The target is U6 snRNA-associated Sm-like protein LSm6, from Tetrapoda.

Target sequence: MSLRKQTPSDFLKQIIGRPVVVKLNSGVDYRGVLACLDGYMNIALDQTEEYVNGQLKNKYGDAFIRGNNVLYISTQKRRM

Starting minibinder sequence: LSDKEVIEILKDKAEEKLNELNEFRKENGEDEDDKLFIPEAIEDIYLTAKRDKGKKARKAIKQLEKEREKETDELVRRVRQAKIEILELVIELQ

All structures and changes in binding described here are computed predictions, not laboratory measurements.

The first design carries Asp12Lys in the binder's first helix, where the aspartate forms a salt bridge with target Lys5. It scores level with the starting sequence, which remains the current lead. The lysine finds no lasting partner, so this ion pair appears to contribute little.

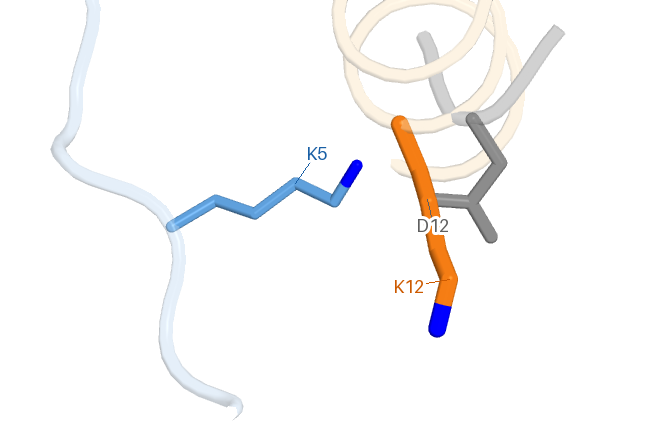
Asp12Lys beside target Lys5, with the old side chain in gray, the new one in orange and the target's residues in blue. Dashes in these pictures mark polar contacts in a single prediction; the discussion ignores those that don't recur across predictions.

Glu15Met, a turn further along the helix, replaces a glutamate that only grazes target Lys5. The modelled interaction gets stronger, and this design becomes the current lead. The methionine lies against target Thr7 and Pro8. A flexible, nonpolar chain probably suits the threonine methyl and proline ring better than a carboxylate does.

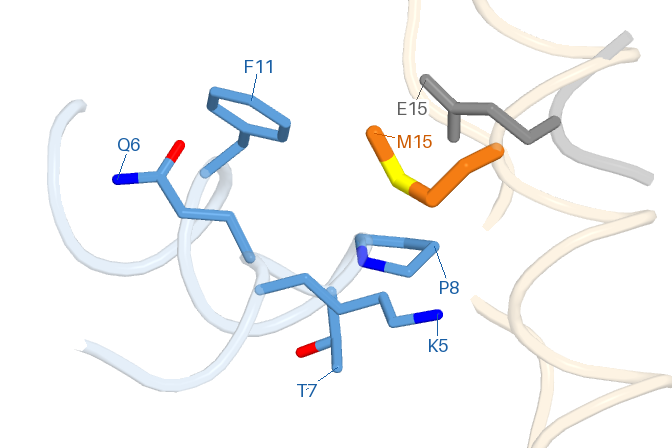
Glu15Met with target Lys5, Gln6, Thr7, Pro8 and Phe11.

Glu8Asp shortens another first-helix glutamate at the fringe of target Lys5. The predicted interaction is essentially unchanged, and the mutation is not kept. Aspartate retains the charge but makes no persistent contact, suggesting there is little here to lose.

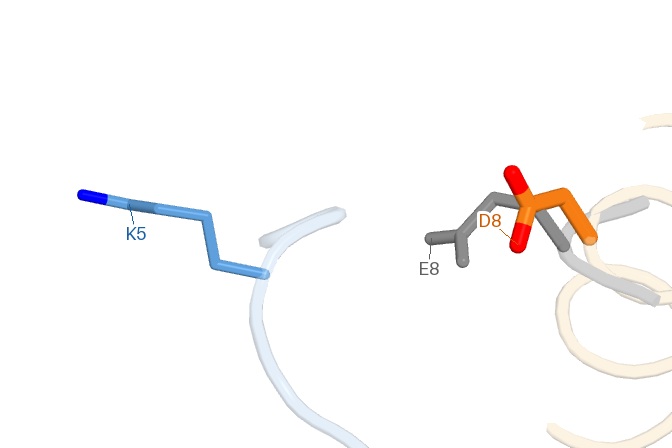
Glu8Asp near target Lys5.

Asp3Glu lengthens a side chain near the start of the first helix that has no regular contact with the target. The design ties with the current lead and is set aside. Glutamate is just as unengaged, which likely explains the tie.

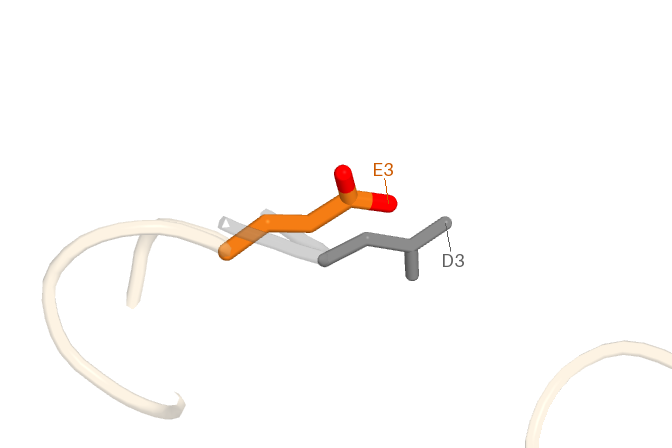
Asp3Glu, with no target residue near enough to be drawn.

Glu40Arg reverses a charge in the loop after the binder's strand, where the glutamate brushes target Met41. The result is inferior by the score, so Glu40 stays. The prediction cannot place the arginine reliably, leaving no contacts from which to explain the loss.

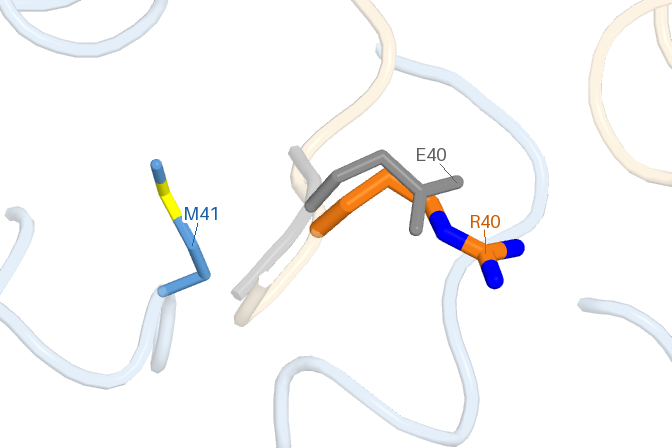
Glu40Arg next to target Met41.

In the loop before the strand, Asp34Ser replaces a residue that hydrogen-bonds to the backbone of target Lys77. The modelled interaction holds steady, and the current lead stands. Serine bonds to the backbone of target Thr75 instead, while binder Asp12 loses its salt bridge to target Lys5 and binder Arg25 its hydrogen bond to target Ser74. These polar links may be minor, or the new bond may offset them.

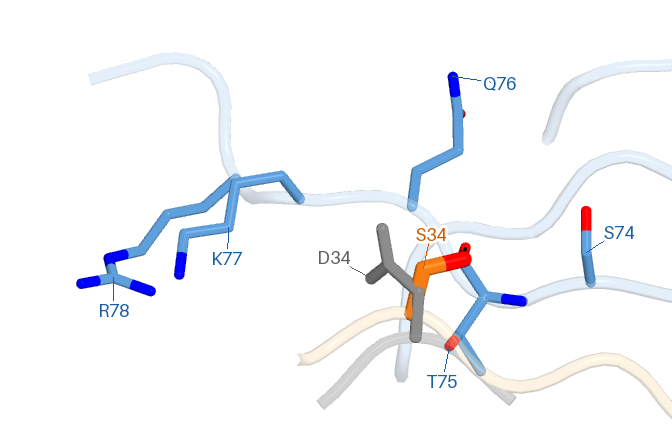
Asp34Ser alongside the target stretch from Ser74 to Arg78.

Pro39Lys changes a binder loop residue nestled among target Met41, Val70, Tyr72 and Ile73. This design scores below the current lead and is dropped. Of those partners, the lysine keeps only Met41. A long, charged chain is probably a poor substitute for a compact ring on this nonpolar patch, and the loop may also miss proline's rigidity.

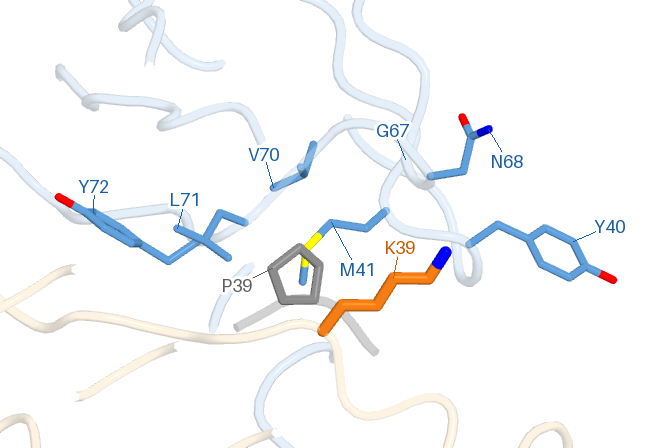
Pro39Lys amid target residues including Tyr40, Met41, Val70 and Tyr72.

Leu36Ala trims a side chain on the binder's strand that rests against target Tyr72. The modelled interaction gets weaker, and Leu36 is retained. Alanine merely skims target Ile73 and Ser74; its methyl group seems too short to cover the aromatic ring as leucine does.

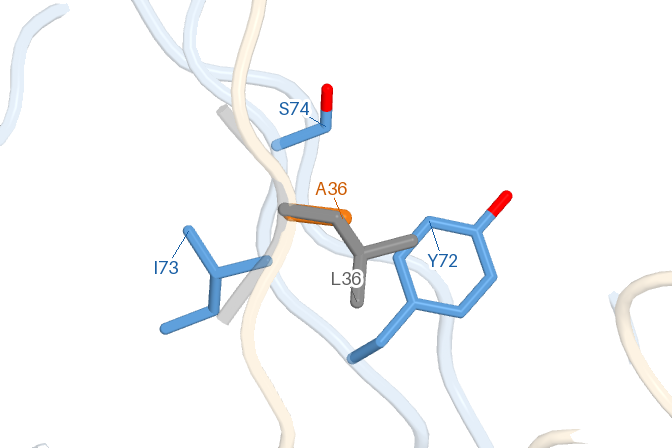
Leu36Ala opposite target Tyr72, Ile73 and Ser74.

Back in the first helix, Lys11Glu flips the charge of a residue that leans on target Thr7. The design is superior by the score and becomes the current lead, now Lys11Glu/Glu15Met. Glutamate touches the same threonine, so the contacts do not account for the gain. A longer-range electrostatic benefit is possible but unproven.

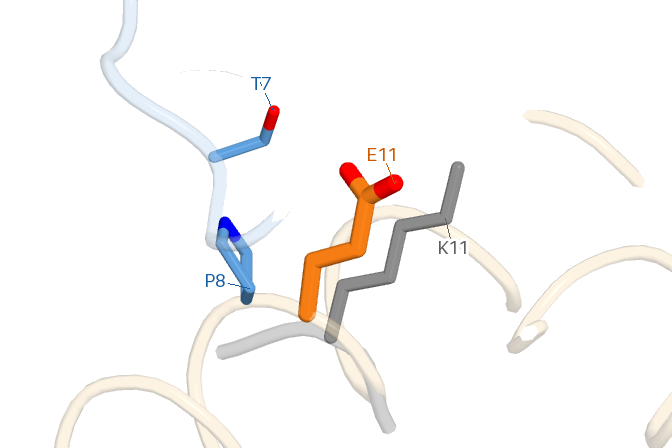
Lys11Glu with target Thr7 and Pro8.

Lys35Arg alters a strand residue whose backbone hydrogen-bonds to target Ser74 and Thr75. It scores on a par with the current lead and is not carried forward. Arginine preserves the bonds to Thr75, though not the one to Ser74. Because they come from the binder's main chain, they plausibly depend little on the side chain.

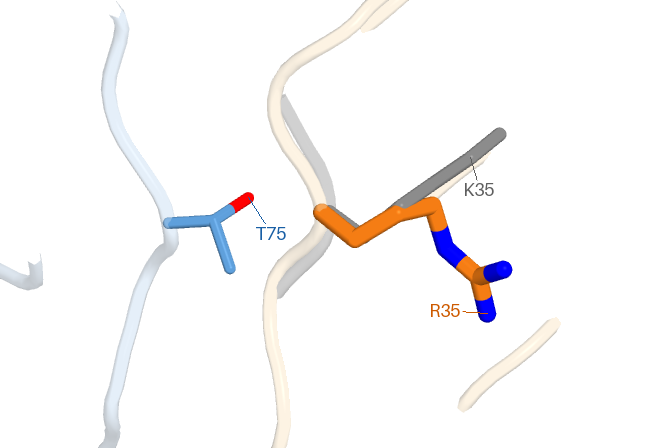
Lys35Arg facing target Thr75.

Lys35Gln removes the charge from that same lysine, with its backbone links to target Ser74 and Thr75. Again the predicted interaction is about the same, and Lys35 stays. Glutamine holds Thr75 just as arginine does, supporting the idea that strand pairing matters more here than a positive charge.

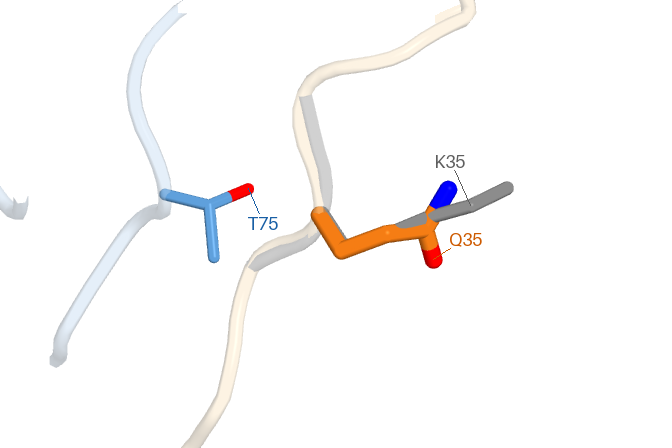
Lys35Gln facing target Thr75.

Ala14Ile enlarges a first-helix residue that only just reaches target Pro8. The modelled interaction gets much stronger, making Lys11Glu/Ala14Ile/Glu15Met the current lead. Isoleucine sits against the proline ring, binder Phe37 now meets that ring too, and binder Leu18 meets target Phe11. Meanwhile, binder Glu11 lets go of target Thr7, and binder Asp34 of target Gln76 and Lys77. The branched side chain likely fills a gap and consolidates a hydrophobic cluster worth more than the lost contacts.

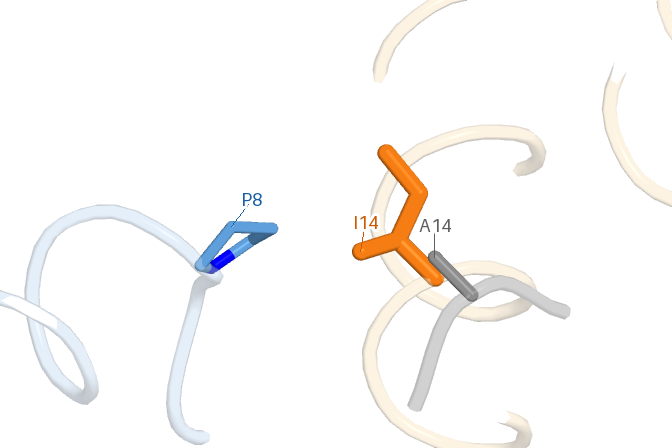
Ala14Ile beside target Pro8.

Met15Tyr puts an aromatic ring at the neighbouring position, where methionine spans target Gln6, Thr7, Pro8 and Phe11. It scores far below the current lead and is discarded. Tyrosine makes only glancing contact with Phe11, and binder Leu18 loses its hold on that residue. Binder Glu11 regains target Thr7 and binder Asp34 touches target Thr75 and Gln76, evidently without compensating. The rigid ring probably cannot follow a surface to which methionine moulds itself.

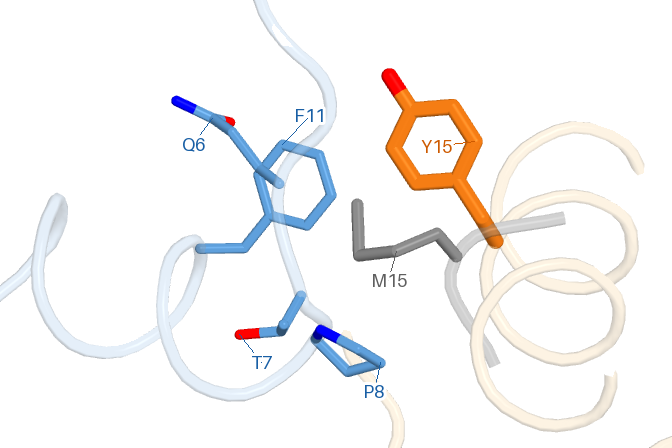
Met15Tyr with target Gln6, Thr7, Pro8 and Phe11.

Leu18Ile moves the branch point of a first-helix side chain lying on target Phe11. No appreciable change in the interaction is predicted, so Leu18 remains. Isoleucine reaches the same ring, and either isomer appears to offer enough nonpolar surface.

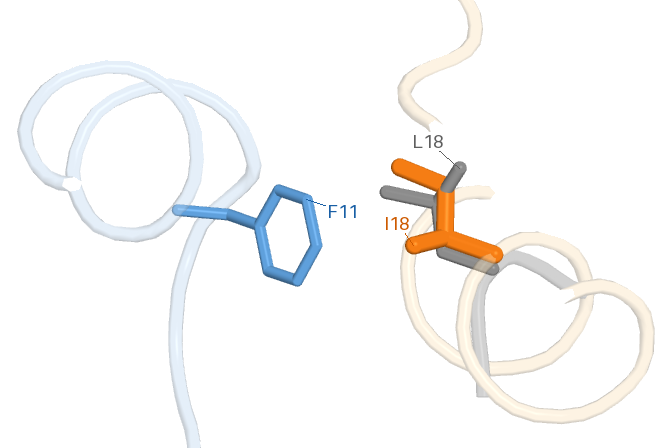
Leu18Ile next to target Phe11.

In the binder's fourth helix, Leu75Met replaces a leucine that touches target Tyr72. The design is equivalent by the score and is not adopted. Methionine has no consistent contact with the target, which suggests that this approach to Tyr72 matters less than the one from binder Leu36.

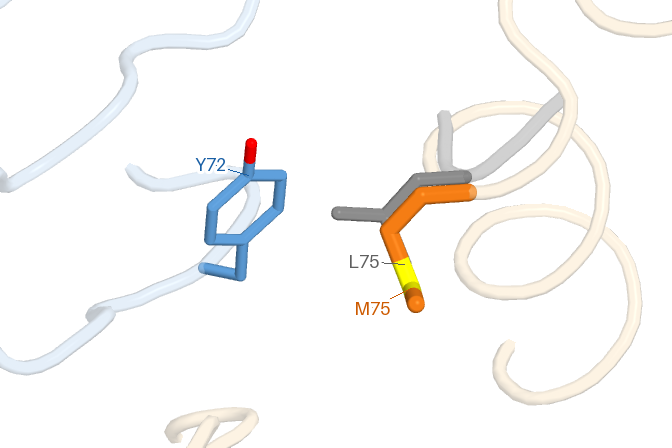
Leu75Met near target Tyr72.

Arg25Ser shortens a first-helix residue that hydrogen-bonds to target Ser74. The modelled interaction stays much as it is, as does the current lead. Serine does not engage the target, while binder Lys35 picks up a contact with target Gln14. The lost bond may be worth little, since water can satisfy the same polar groups.

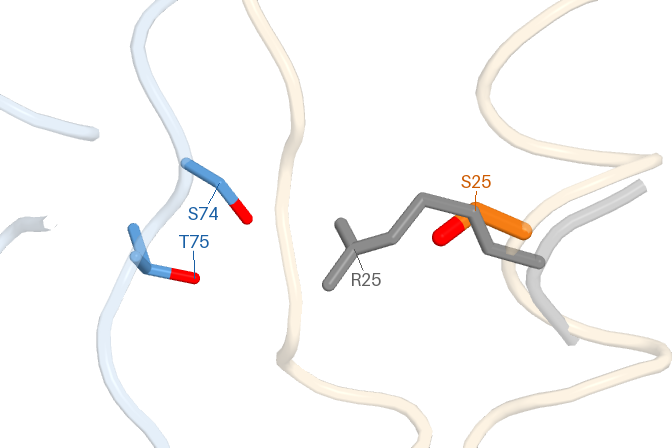
Arg25Ser with target Ser74 and Thr75.

Phe37Met changes the strand residue whose ring sits among target Pro8, Phe11, Leu12, Ile15 and Ile73, and whose backbone pairs with Ile73. The design is inferior by the score, and Phe37 is kept. Methionine preserves the backbone bond and still touches Pro8, Phe11 and Leu12, but its side chain misses both isoleucines. New contacts form between binder Asp34 and target Thr75 and Gln76, and between binder Pro39 and target Ile73. Even so, the slimmer side chain probably leaves the pocket underfilled.

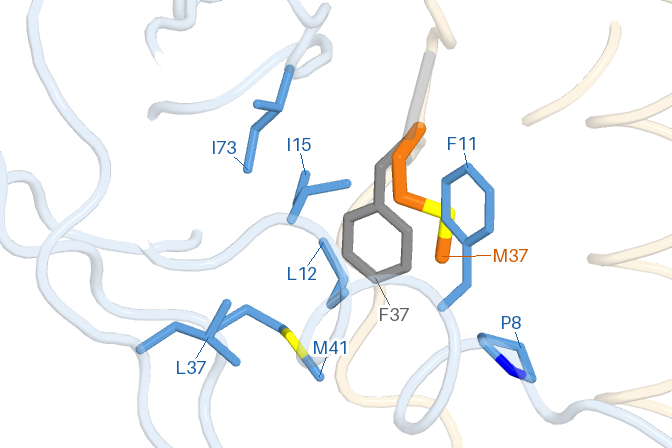
Phe37Met among target residues including Pro8, Phe11, Leu12, Ile15 and Ile73.

Pro39Trp returns to the loop proline, which in the current lead rests on target Met41 and Val70. The modelled interaction gets much weaker, and the mutation is rejected. Tryptophan keeps Met41 and reaches target Pro8 but gives up Val70, while binder Lys83 gains a hydrogen bond to that valine's backbone. As lysine also scores below proline here, the site seems to need a small, constrained residue more than extra hydrophobic bulk.

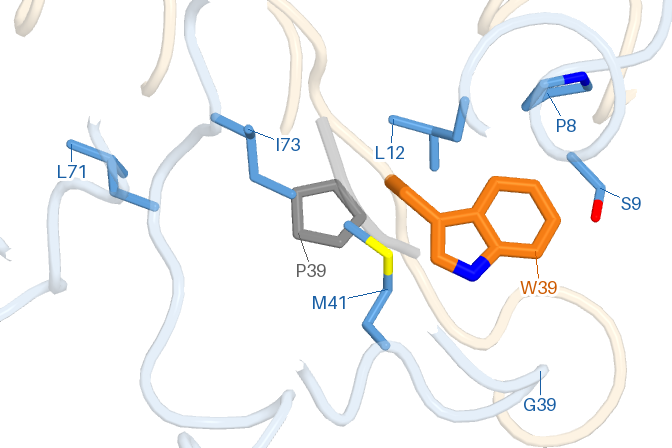
Pro39Trp with surrounding target residues including Pro8, Leu12, Met41 and Ile73.

The best design overall is Lys11Glu/Ala14Ile/Glu15Met. It scores far above the starting sequence, and its interface is predicted with confidence.

Final sequence: LSDKEVIEILEDKIMEKLNELNEFRKENGEDEDDKLFIPEAIEDIYLTAKRDKGKKARKAIKQLEKEREKETDELVRRVRQAKIEILELVIELQ

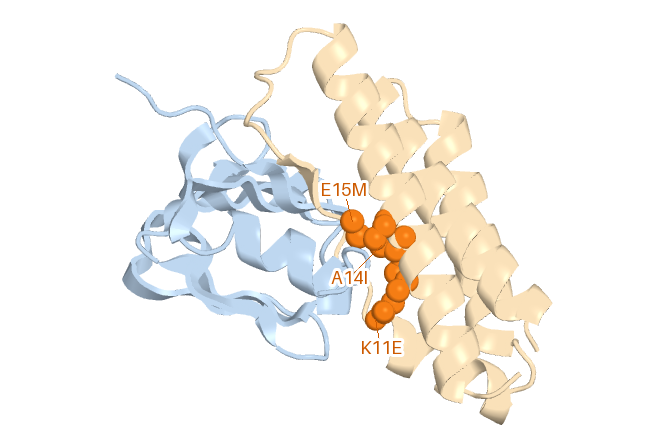
The whole final complex, with the target in pale blue, the binder in pale orange and the side chains that differ from the start as orange spheres.

For LSm6, the predictions favor a binder that pairs a strand with the backbone of target Ile73 and Thr75 and surrounds it with closely fitted nonpolar side chains. In and just after that strand, they prefer leucine at binder position 36 to cover target Tyr72, phenylalanine at 37 to fill the pocket around target Phe11, Ile15 and Ile73, and proline at 39 against target Met41 and Val70. The binder's first helix does best when it encloses target Pro8 and Phe11, with a branched hydrophobe such as isoleucine at 14, a flexible methionine at 15, and leucine or isoleucine at 18. Glutamate is preferred to lysine at 11, for reasons that remain unclear. Binder Val76, Val79 and Lys83 also cover target Leu71, although no design tests them.

Binder positions 3, 8, 12, 25, 34, 35 and 75 tolerate the substitutions tried, even where a salt bridge or hydrogen bond disappears. The predictions argue against shrinking the side chains at 14, 36 or 37, placing tyrosine or glutamate at 15, putting a long or bulky residue at 39, and introducing arginine at 40.